# Fitting a nanobody to a Paenibacillus zinc-finger protein

The surface covered by this nanobody combines strands, loops and part of a helix, with hydrophobic side chains lying beside charged ones. It belongs to a transcription factor zinc-finger domain-containing protein from Paenibacillus, of which the sequence below may be one domain.

Target: MEDKMDFICPVCGYDELKQPPYDEKGNESFDVCLCCGFEFGVDDMLFTFEAYRKEWLSNGAKWFFANIQSDNWSVDDQLKNIEKIKPMYTPYNRRKR

Starting nanobody: QVQLVESGGGLVQAGGSLRLSCVVSGSGFSTNALGWYRQAPGKQRELVAAIITEHQILYVDSVKGRFTISKDNAKKTVYLQMNSLKPEDTADYFCNLQSRYNPDDQVWGQGTQVTVSS

Backbone model:
Amino acid sequence: MEDKMDFICPVCGYDELKQPPYDEKGNESFDVCLCCGFEFGVDDMLFTFEAYRKEWLSNGAKWFFANIQSDNWSVDDQLKNIEKIKPMYTPYNRRKR
Amino acid sequence: QVQLVESGGGLVQAGGSLRLSCVVSGSGFSTNALGWYRQAPGKQRELVAAIITEHQILYVDSVKGRFTISKDNAKKTVYLQMNSLKPEDTADYFCNLQSRYNPDDQVWGQGTQVTVSS
Repeated sequence: MEDKMDFICPVCGYDELKQPPYDEKGNESFDVCLCCGFEFGVDDMLFTFEAYRKEWLSNGAKWFFANIQSDNWSVDDQLKNIEKIKPMYTPYNRRKR
Repeated sequence: QVQLVESGGGLVQAGGSLRLSCVVSGSGFSTNALGWYRQAPGKQRELVAAIITEHQILYVDSVKGRFTISKDNAKKTVYLQMNSLKPEDTADYFCNLQSRYNPDDQVWGQGTQVTVSS
């Protein structure tokens, strides 16, 4: 059960990713989070999760793909999902060391 | 400036097929999400299919197995192959280019009409 928390975006807390952003060995999925737009394996070479989140929040927490946004969506509730994320391999640039 | 020009719409009988094309001029073809949306009379515009990345492709459930989105990087063209068309697929179809890095940046084409007769 707890192993399934790997499907949460570490940037914005979106919890319906189709696969983990990074596998157990740290290999990047190269998926884009449909909520915040972060591309796992690309944007993590340029931004920390926290820096991207801050910029995304400052721009109004807008959905990249708003068509899937639920009617009662709350950014504050979604961000709580970040606390659920199990430890994983570091982002690409740190893992390659 | 970026321009999107759709083509390939028309009148087709139910069960038939059409291929829509969207030529992208200007910058941004390879760095942005590319999508097809549709709008039926009296309804809001809805997503049909999108290429988010080369390996992350989305379809609305009502078109899965019938529609295929693809692109040709050399021609800067995105396609929508529509098979097994149904009257409920009747709509204006719009190409869309959407940035992940510049919030609110997106570009729309003028649309191409698809009409599916029963």

Residues are numbered sequentially along each chain, without an antibody numbering scheme. The target presents hydrophobic Val32, Leu34, Phe64 and Phe65, acidic Asp31, Glu39 and Asp43, and basic Lys62. Each round mutates the reference, meaning the best nanobody so far. All structures, and every gain, loss or lack of change, are computed estimates rather than measurements.

## Round 1: T53S/Q98R

Thr53 in CDR2 grazes target Phe30, Val32 and Glu39. Gln98 in CDR3 rests against target Phe64 and hydrogen-bonds to its backbone. As a result of T53S/Q98R, predicted affinity is neither gained nor lost, and the starting design remains the reference.

Ser53 stays peripheral. Arg98 keeps the glutamine's contacts, reaches target Phe65 and hydrogen-bonds to Asn67, while binder Pro103 meets target Phe64. Additional contacts evidently need not make a better design.

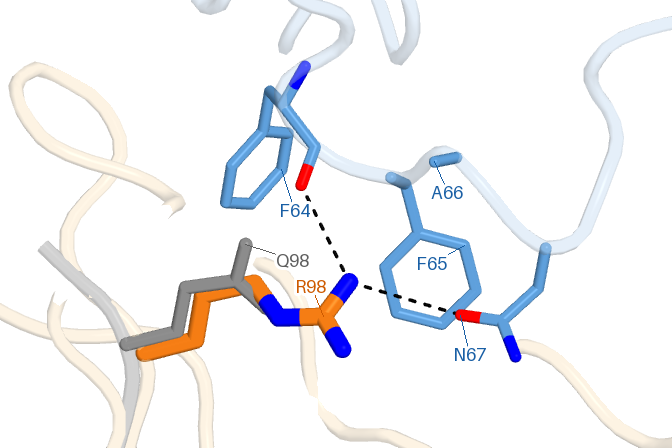
Q98R beside target Phe64, Phe65 and Asn67, with the old side chain gray, the new one orange and target residues blue. Throughout, dashed lines are the polar contacts of just the one model drawn; some don't hold up in repeat predictions, and the text doesn't count them.

## Round 2: Q56R/R100Y

Gln56 in CDR2 lies against target Asp31 and Val32, hydrogen-bonding to the latter's backbone. Arg100 in CDR3 touches target Val32 and Phe64, hydrogen-bonds to the Gly37 backbone and forms salt bridges with Glu39 and Asp43. When Q56R/R100Y is applied, binding is expected to weaken greatly, and the pair is discarded.

No reliable complex emerges. Tyrosine cannot replace arginine's salt bridges, a plausible cause, although either mutation could be responsible.

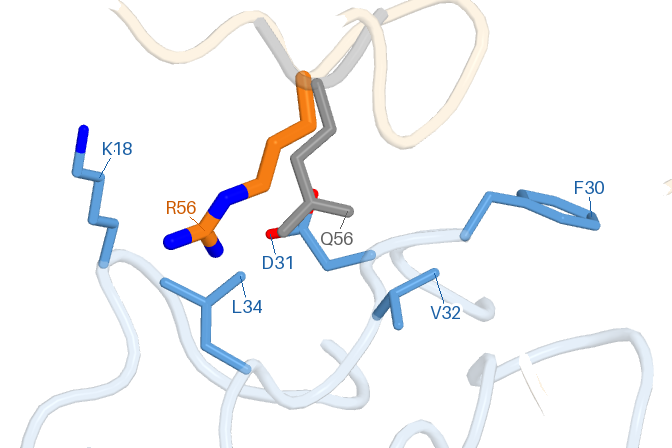
Q56R with target Phe30, Asp31 and Val32.

## Round 3: P103V

Pro103 in CDR3 has no lasting contact with the target. The computed effect of P103V is neutral for binding, so proline stays.

Val103 leans on target Lys62 and Phe64, but binder Gln98 loses its hydrogen bond to the target backbone. The changes may offset each other.

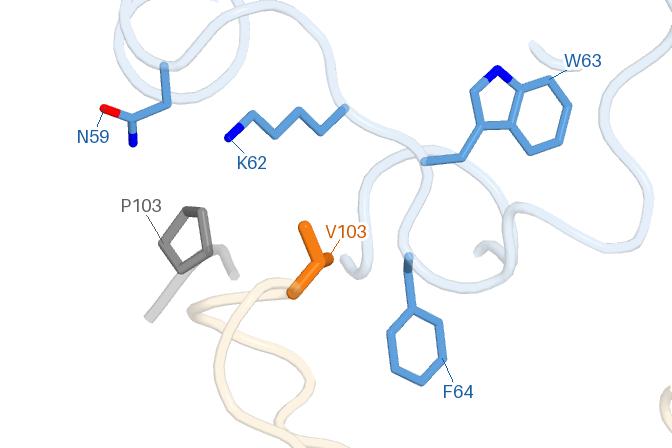
P103V with target Lys62, Trp63 and Phe64.

## Round 4: P103Y

The same unengaged proline now becomes an aromatic residue. With P103Y, modelled affinity neither rises nor falls appreciably, and the reference stands.

Tyr103 lies against target Lys62, Trp63 and Phe64 and hydrogen-bonds to the Cys36 backbone. Meanwhile, binder Ala33 parts from target Phe64, and binder Tyr101 from target Asp43. Accommodating the ring seems to cost contacts elsewhere.

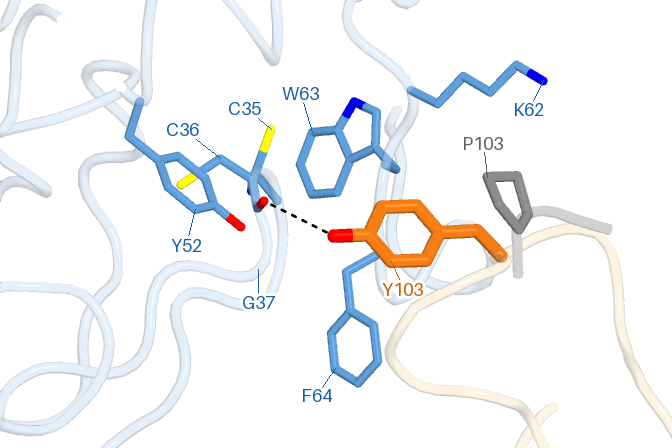
P103Y near target Cys36, Lys62, Trp63 and Phe64, with the old binder overlaid on the new pose.

## Round 5: I52D/L58P

In CDR2, Ile52 sits among target Val32, Leu34, Phe64 and Phe65, and Leu58 touches target Leu34 and Phe65. When I52D/L58P is applied, predicted binding weakens sharply. Neither mutation is kept.

The nanobody cannot be placed with confidence. Aspartate would bury a charge among hydrophobic groups, and proline could distort the backbone, so both are suspects.

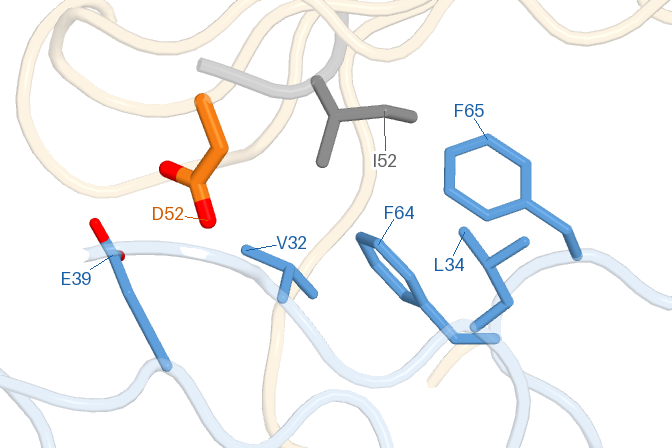
I52D with target Val32, Leu34, Phe64 and Phe65.

## Round 6: P103L

Leucine is next to replace binder Pro103, which lacks a steady partner. The predicted effect on binding is neutral, leaving the reference unchanged.

Leu103 contacts target Lys62, Trp63 and Phe64, while binder Gln98 loses its hydrogen bond and binder Tyr101 its packing against target Asp43. Valine, tyrosine and leucine all appear to trade existing contacts for new ones.

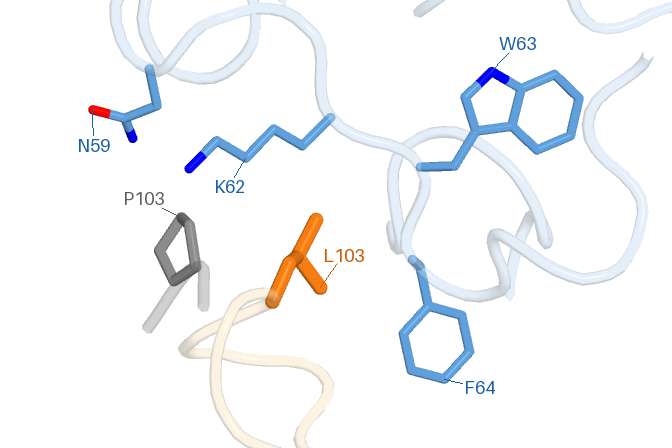
P103L with target Lys62, Trp63 and Phe64.

## Round 7: Q98M

Binder Gln98 touches target Phe64 and hydrogen-bonds to its backbone. As a result of Q98M, predicted affinity is gained, and this variant becomes the reference.

Met98 gives up those contacts and settles against target Phe65. A flexible, nonpolar chain probably suits this aromatic surface because it is easier to withdraw from water than an amide. Arginine also reaches Phe65 in round 1, but brings a charge with it.

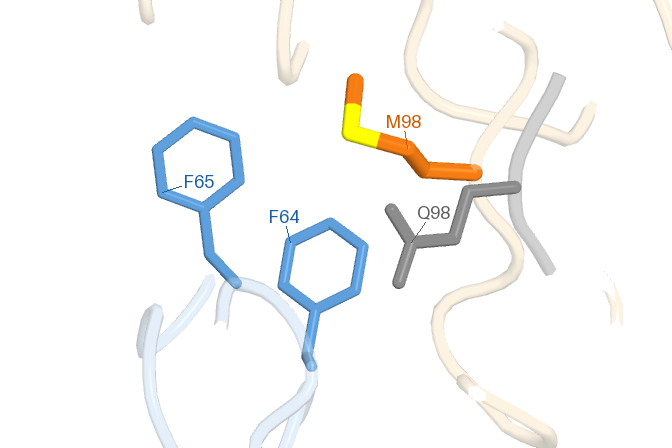
Q98M with target Phe64 and Phe65.

## Round 8: I52T

Binder Ile52 contacts target Val32, Leu34, Phe64 and Phe65. When I52T is applied, binding is expected to weaken severely, so isoleucine is retained.

There is no dependable pose to inspect. Threonine shares isoleucine's branching but is smaller and polar, which suggests that this site needs a well-fitted hydrophobic side chain.

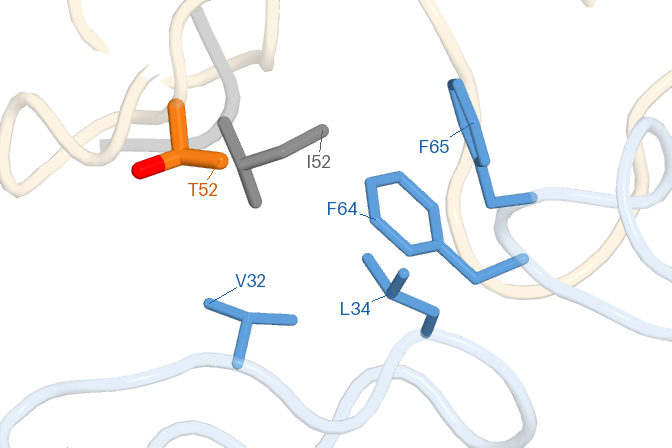
I52T overlaid on the earlier design's pose, with target Val32, Leu34, Phe64 and Phe65.

## Round 9: Y101R

In the current reference, Tyr101 of CDR3 touches target Asp43 and Tyr52 and hydrogen-bonds to the aspartate. The computed effect of Y101R is neutral for binding, and the reference stands.

Arg101 forms a salt bridge with target Asp43 and lies along Phe47 and Tyr52. One combination of polar bonding and packing apparently substitutes for another.

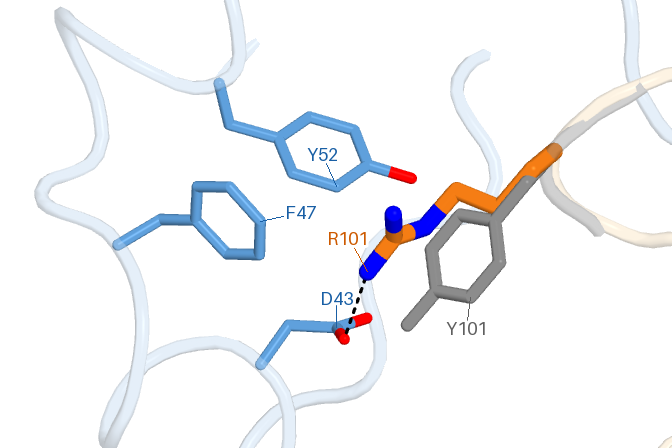
Y101R with target Asp43, Phe47 and Tyr52.

## Round 10: Q56S/M98Y

Binder Gln56 contacts target Asp31 and Val32, with a hydrogen bond to the Val32 backbone, and binder Met98 rests on target Phe65. As a result of Q56S/M98Y, much predicted affinity is lost, and the pair is dropped.

The bound arrangement is uncertain. Serine may be too short to reach the target backbone, or tyrosine too bulky to replace methionine.

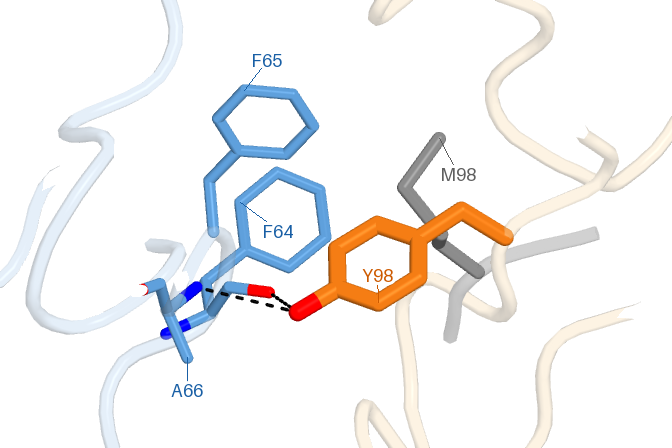
M98Y with target Phe64, Phe65 and Ala66.

## Round 11: L58S/Y101N

Binder Leu58 touches target Leu34 and Phe65, while binder Tyr101 engages target Asp43 and Tyr52. When L58S/Y101N is applied, modelled binding weakens, so the reference is kept.

Ser58 still meets target Phe65 but loses Leu34. Asn101 loses target Asp43 and only brushes Tyr52. Both shorter side chains give up contacts, and either may account for the decline.

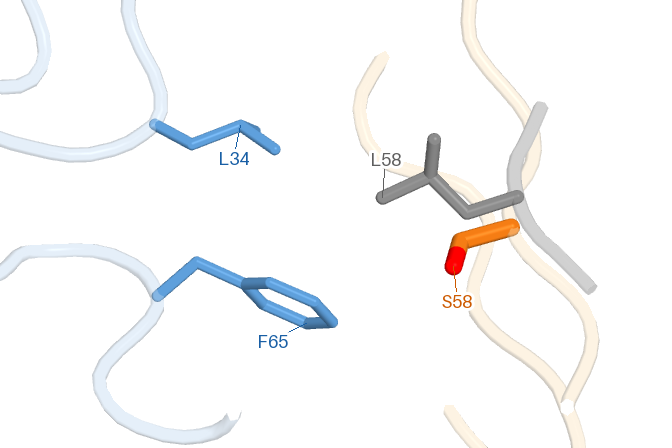
L58S with target Leu34 and Phe65.

## Round 12: S99R/R100H

In CDR3, Ser99 skims target Phe64. Its neighbor Arg100 contacts target Val32, Gly37 and Phe64 and pairs with Glu39 and Asp43. The predicted effect of S99R/R100H is strongly unfavorable for binding, and neither mutation is adopted.

No trustworthy pose results. Histidine is shorter than arginine and mostly uncharged, and an arginine one position earlier may not reach the same acids. Arg99 could also be disruptive in itself.

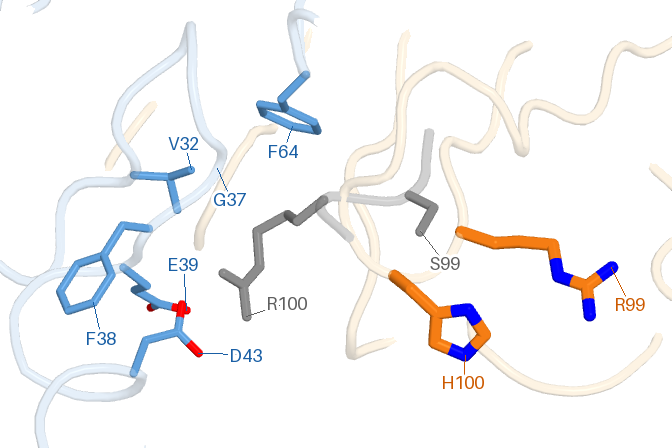
S99R/R100H overlaid on the earlier design's pose, with target Gly37, Glu39, Asp43 and Phe64.

## Round 13: Y101L

Binder Tyr101 hydrogen-bonds to target Asp43 and rests against Tyr52. As a result of Y101L, computed affinity is lost, and tyrosine stays.

Leu101 makes only glancing contact with target Tyr52 and none with Asp43. Since arginine is tolerated here, the position seems to favor a long side chain able to donate a hydrogen bond.

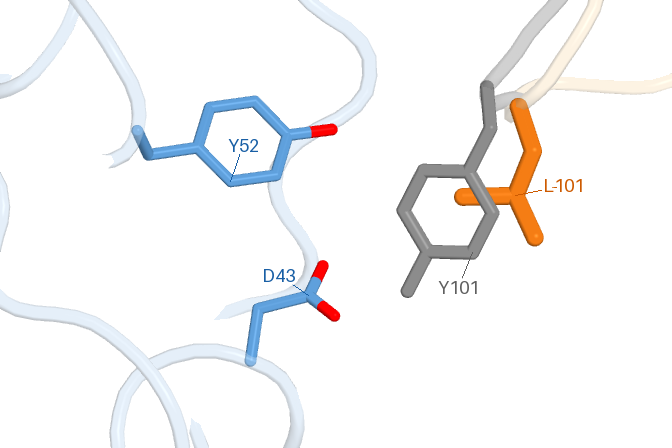
Y101L with target Asp43 and Tyr52.

## Round 14: I52Y/Y101F

Binder Ile52 occupies the target's hydrophobic patch, and binder Tyr101 contacts target Asp43 and Tyr52. When I52Y/Y101F is applied, binding is predicted to weaken greatly, and the variant is set aside.

Its contacts cannot be assigned reliably. A ring at binder position 52 may crowd the patch, while Phe101 lacks the hydroxyl to bond with target Asp43.

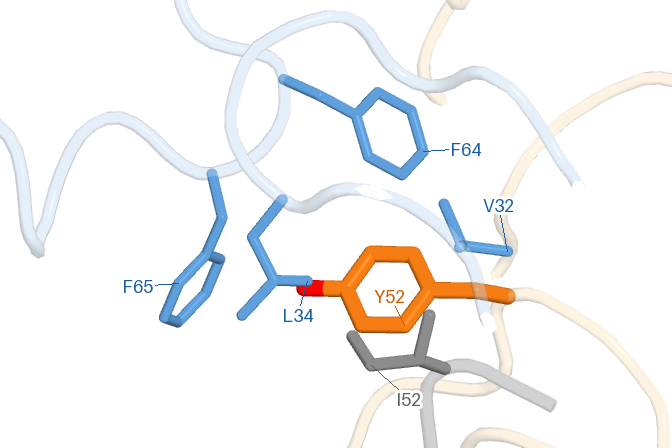
I52Y with target Val32, Leu34, Phe64 and Phe65.

## Round 15: I52Y/R100K

The same replacement of Ile52 on the hydrophobic patch now accompanies a mutation of binder Arg100, the partner of target Gly37, Glu39 and Asp43. The modelled effect of I52Y/R100K is highly unfavorable for binding, so the reference holds.

Again no convincing complex forms. Lysine keeps the charge but lacks arginine's broad hydrogen-bonding group. However, I52Y is common to this round and the previous one and could explain both, leaving the cost of lysine unknown.

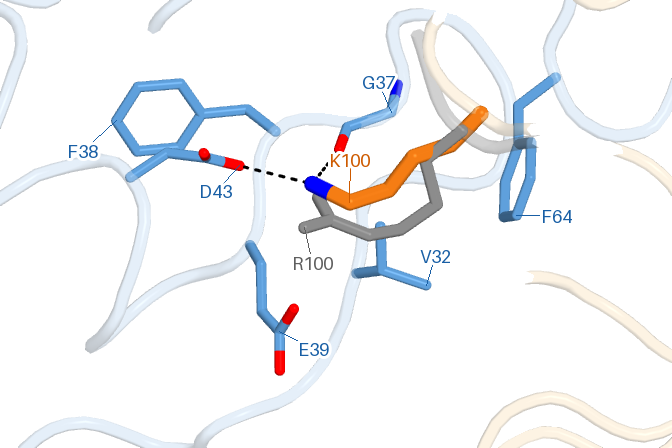
R100K with target Val32, Gly37, Glu39 and Asp43.

## Round 16: A33V

Ala33 in CDR1 touches target Phe64. As a result of A33V, predicted affinity is gained, and the mutation joins Q98M in the reference.

Val33 keeps that contact, and binder Met98 now reaches the same ring as binder Ile52 leaves it. Binder Tyr101 loses its hydrogen bond to target Asp43 and its contact with Tyr52. Snugger packing around target Phe64 plausibly outweighs these losses.

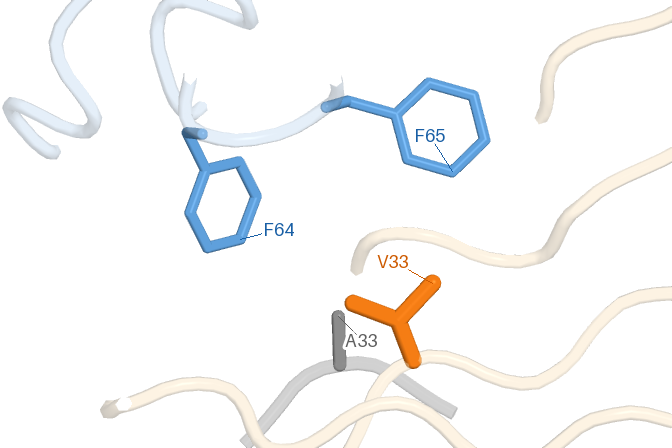
A33V with target Phe64 and Phe65.

## Round 17: T31S/S99F

Neither Thr31 in CDR1 nor Ser99 in CDR3 steadily touches the target in this reference. When T31S/S99F is applied, binding is expected to strengthen, and both mutations are carried forward.

Ser31 and Phe99 also lack steady target partners, so contacts do not explain the gain. An influence on loop shape is possible.

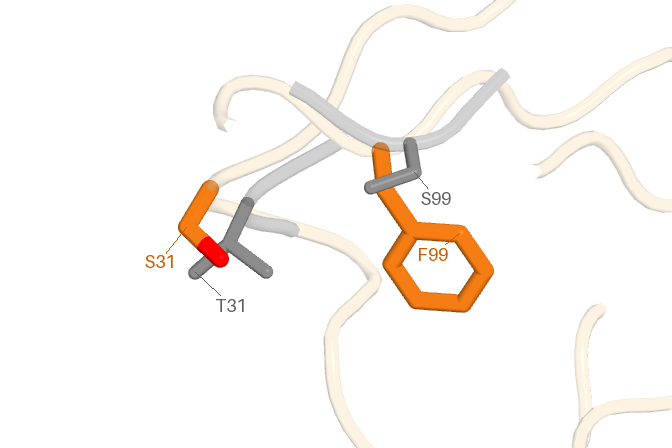
T31S/S99F, with no target residue near enough to be drawn.

## Round 18: H55R/Y101R

His55 in CDR2 has no persistent target contact, and binder Tyr101 now only grazes target Glu39. The computed effect of H55R/Y101R is favorable for binding, and the pair enters the reference.

Arg101 forms a salt bridge with target Asp43, while Arg55 finds no steady partner. Y101R alone is neutral in round 9, where it replaces a well-engaged tyrosine, and it may offer more now that the tyrosine has disengaged. Alternatively, Arg55 may help through longer-range attraction to the acidic surface.

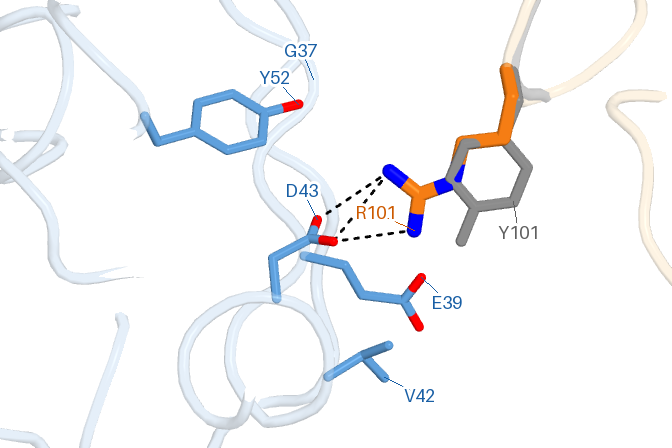
Y101R with target Glu39, Asp43 and Tyr52.

## The resulting design

The best design overall carries T31S/A33V/H55R/Q98M/S99F/Y101R. It is predicted to bind far better than the starting nanobody, and its interface is modelled with confidence.

Final nanobody: QVQLVESGGGLVQAGGSLRLSCVVSGSGFSSNVLGWYRQAPGKQRELVAAIITERQILYVDSVKGRFTISKDNAKKTVYLQMNSLKPEDTADYFCNLMFRRNPDDQVWGQGTQVTVSS

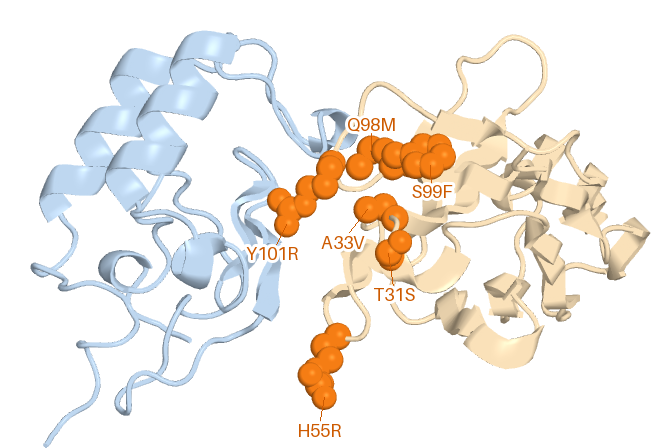
The whole final complex, with the target pale blue, the binder pale orange and side chains that differ from the start as orange spheres.

## What this target wants from a binder

The predictions favor a closely fitted hydrophobic center. Target Phe64 and Phe65 are best served by a compact valine at binder position 33 and a flexible methionine at 98, each supported by a single mutation. Binder Ile52 spans target Val32, Leu34 and Phe65, and binder Leu47, Ala50, Leu58 and Pro103 complete the cover over the phenylalanines.

Around this center, the favored design supplies complementary charges and hydrogen bonds. Binder Arg100 pairs with target Glu39 and bonds to the Gly37 backbone. Binder position 101 suits a long hydrogen-bond donor, here arginine, directed at target Asp43, and binder Asp104 pairs with target Lys62. Binder Gln56 bonds to the target's Val32 backbone, and framework Tyr37 to target Asn67.

The predictions argue most directly against threonine at binder position 52 and leucine at 101. Charged or aromatic residues at 52, tyrosine at 98 and replacements of Gln56, Leu58 or Arg100 also look risky, although that evidence comes only from paired mutations. Larger side chains at 103 bring no predicted benefit, so a new contact should always be weighed against those it displaces.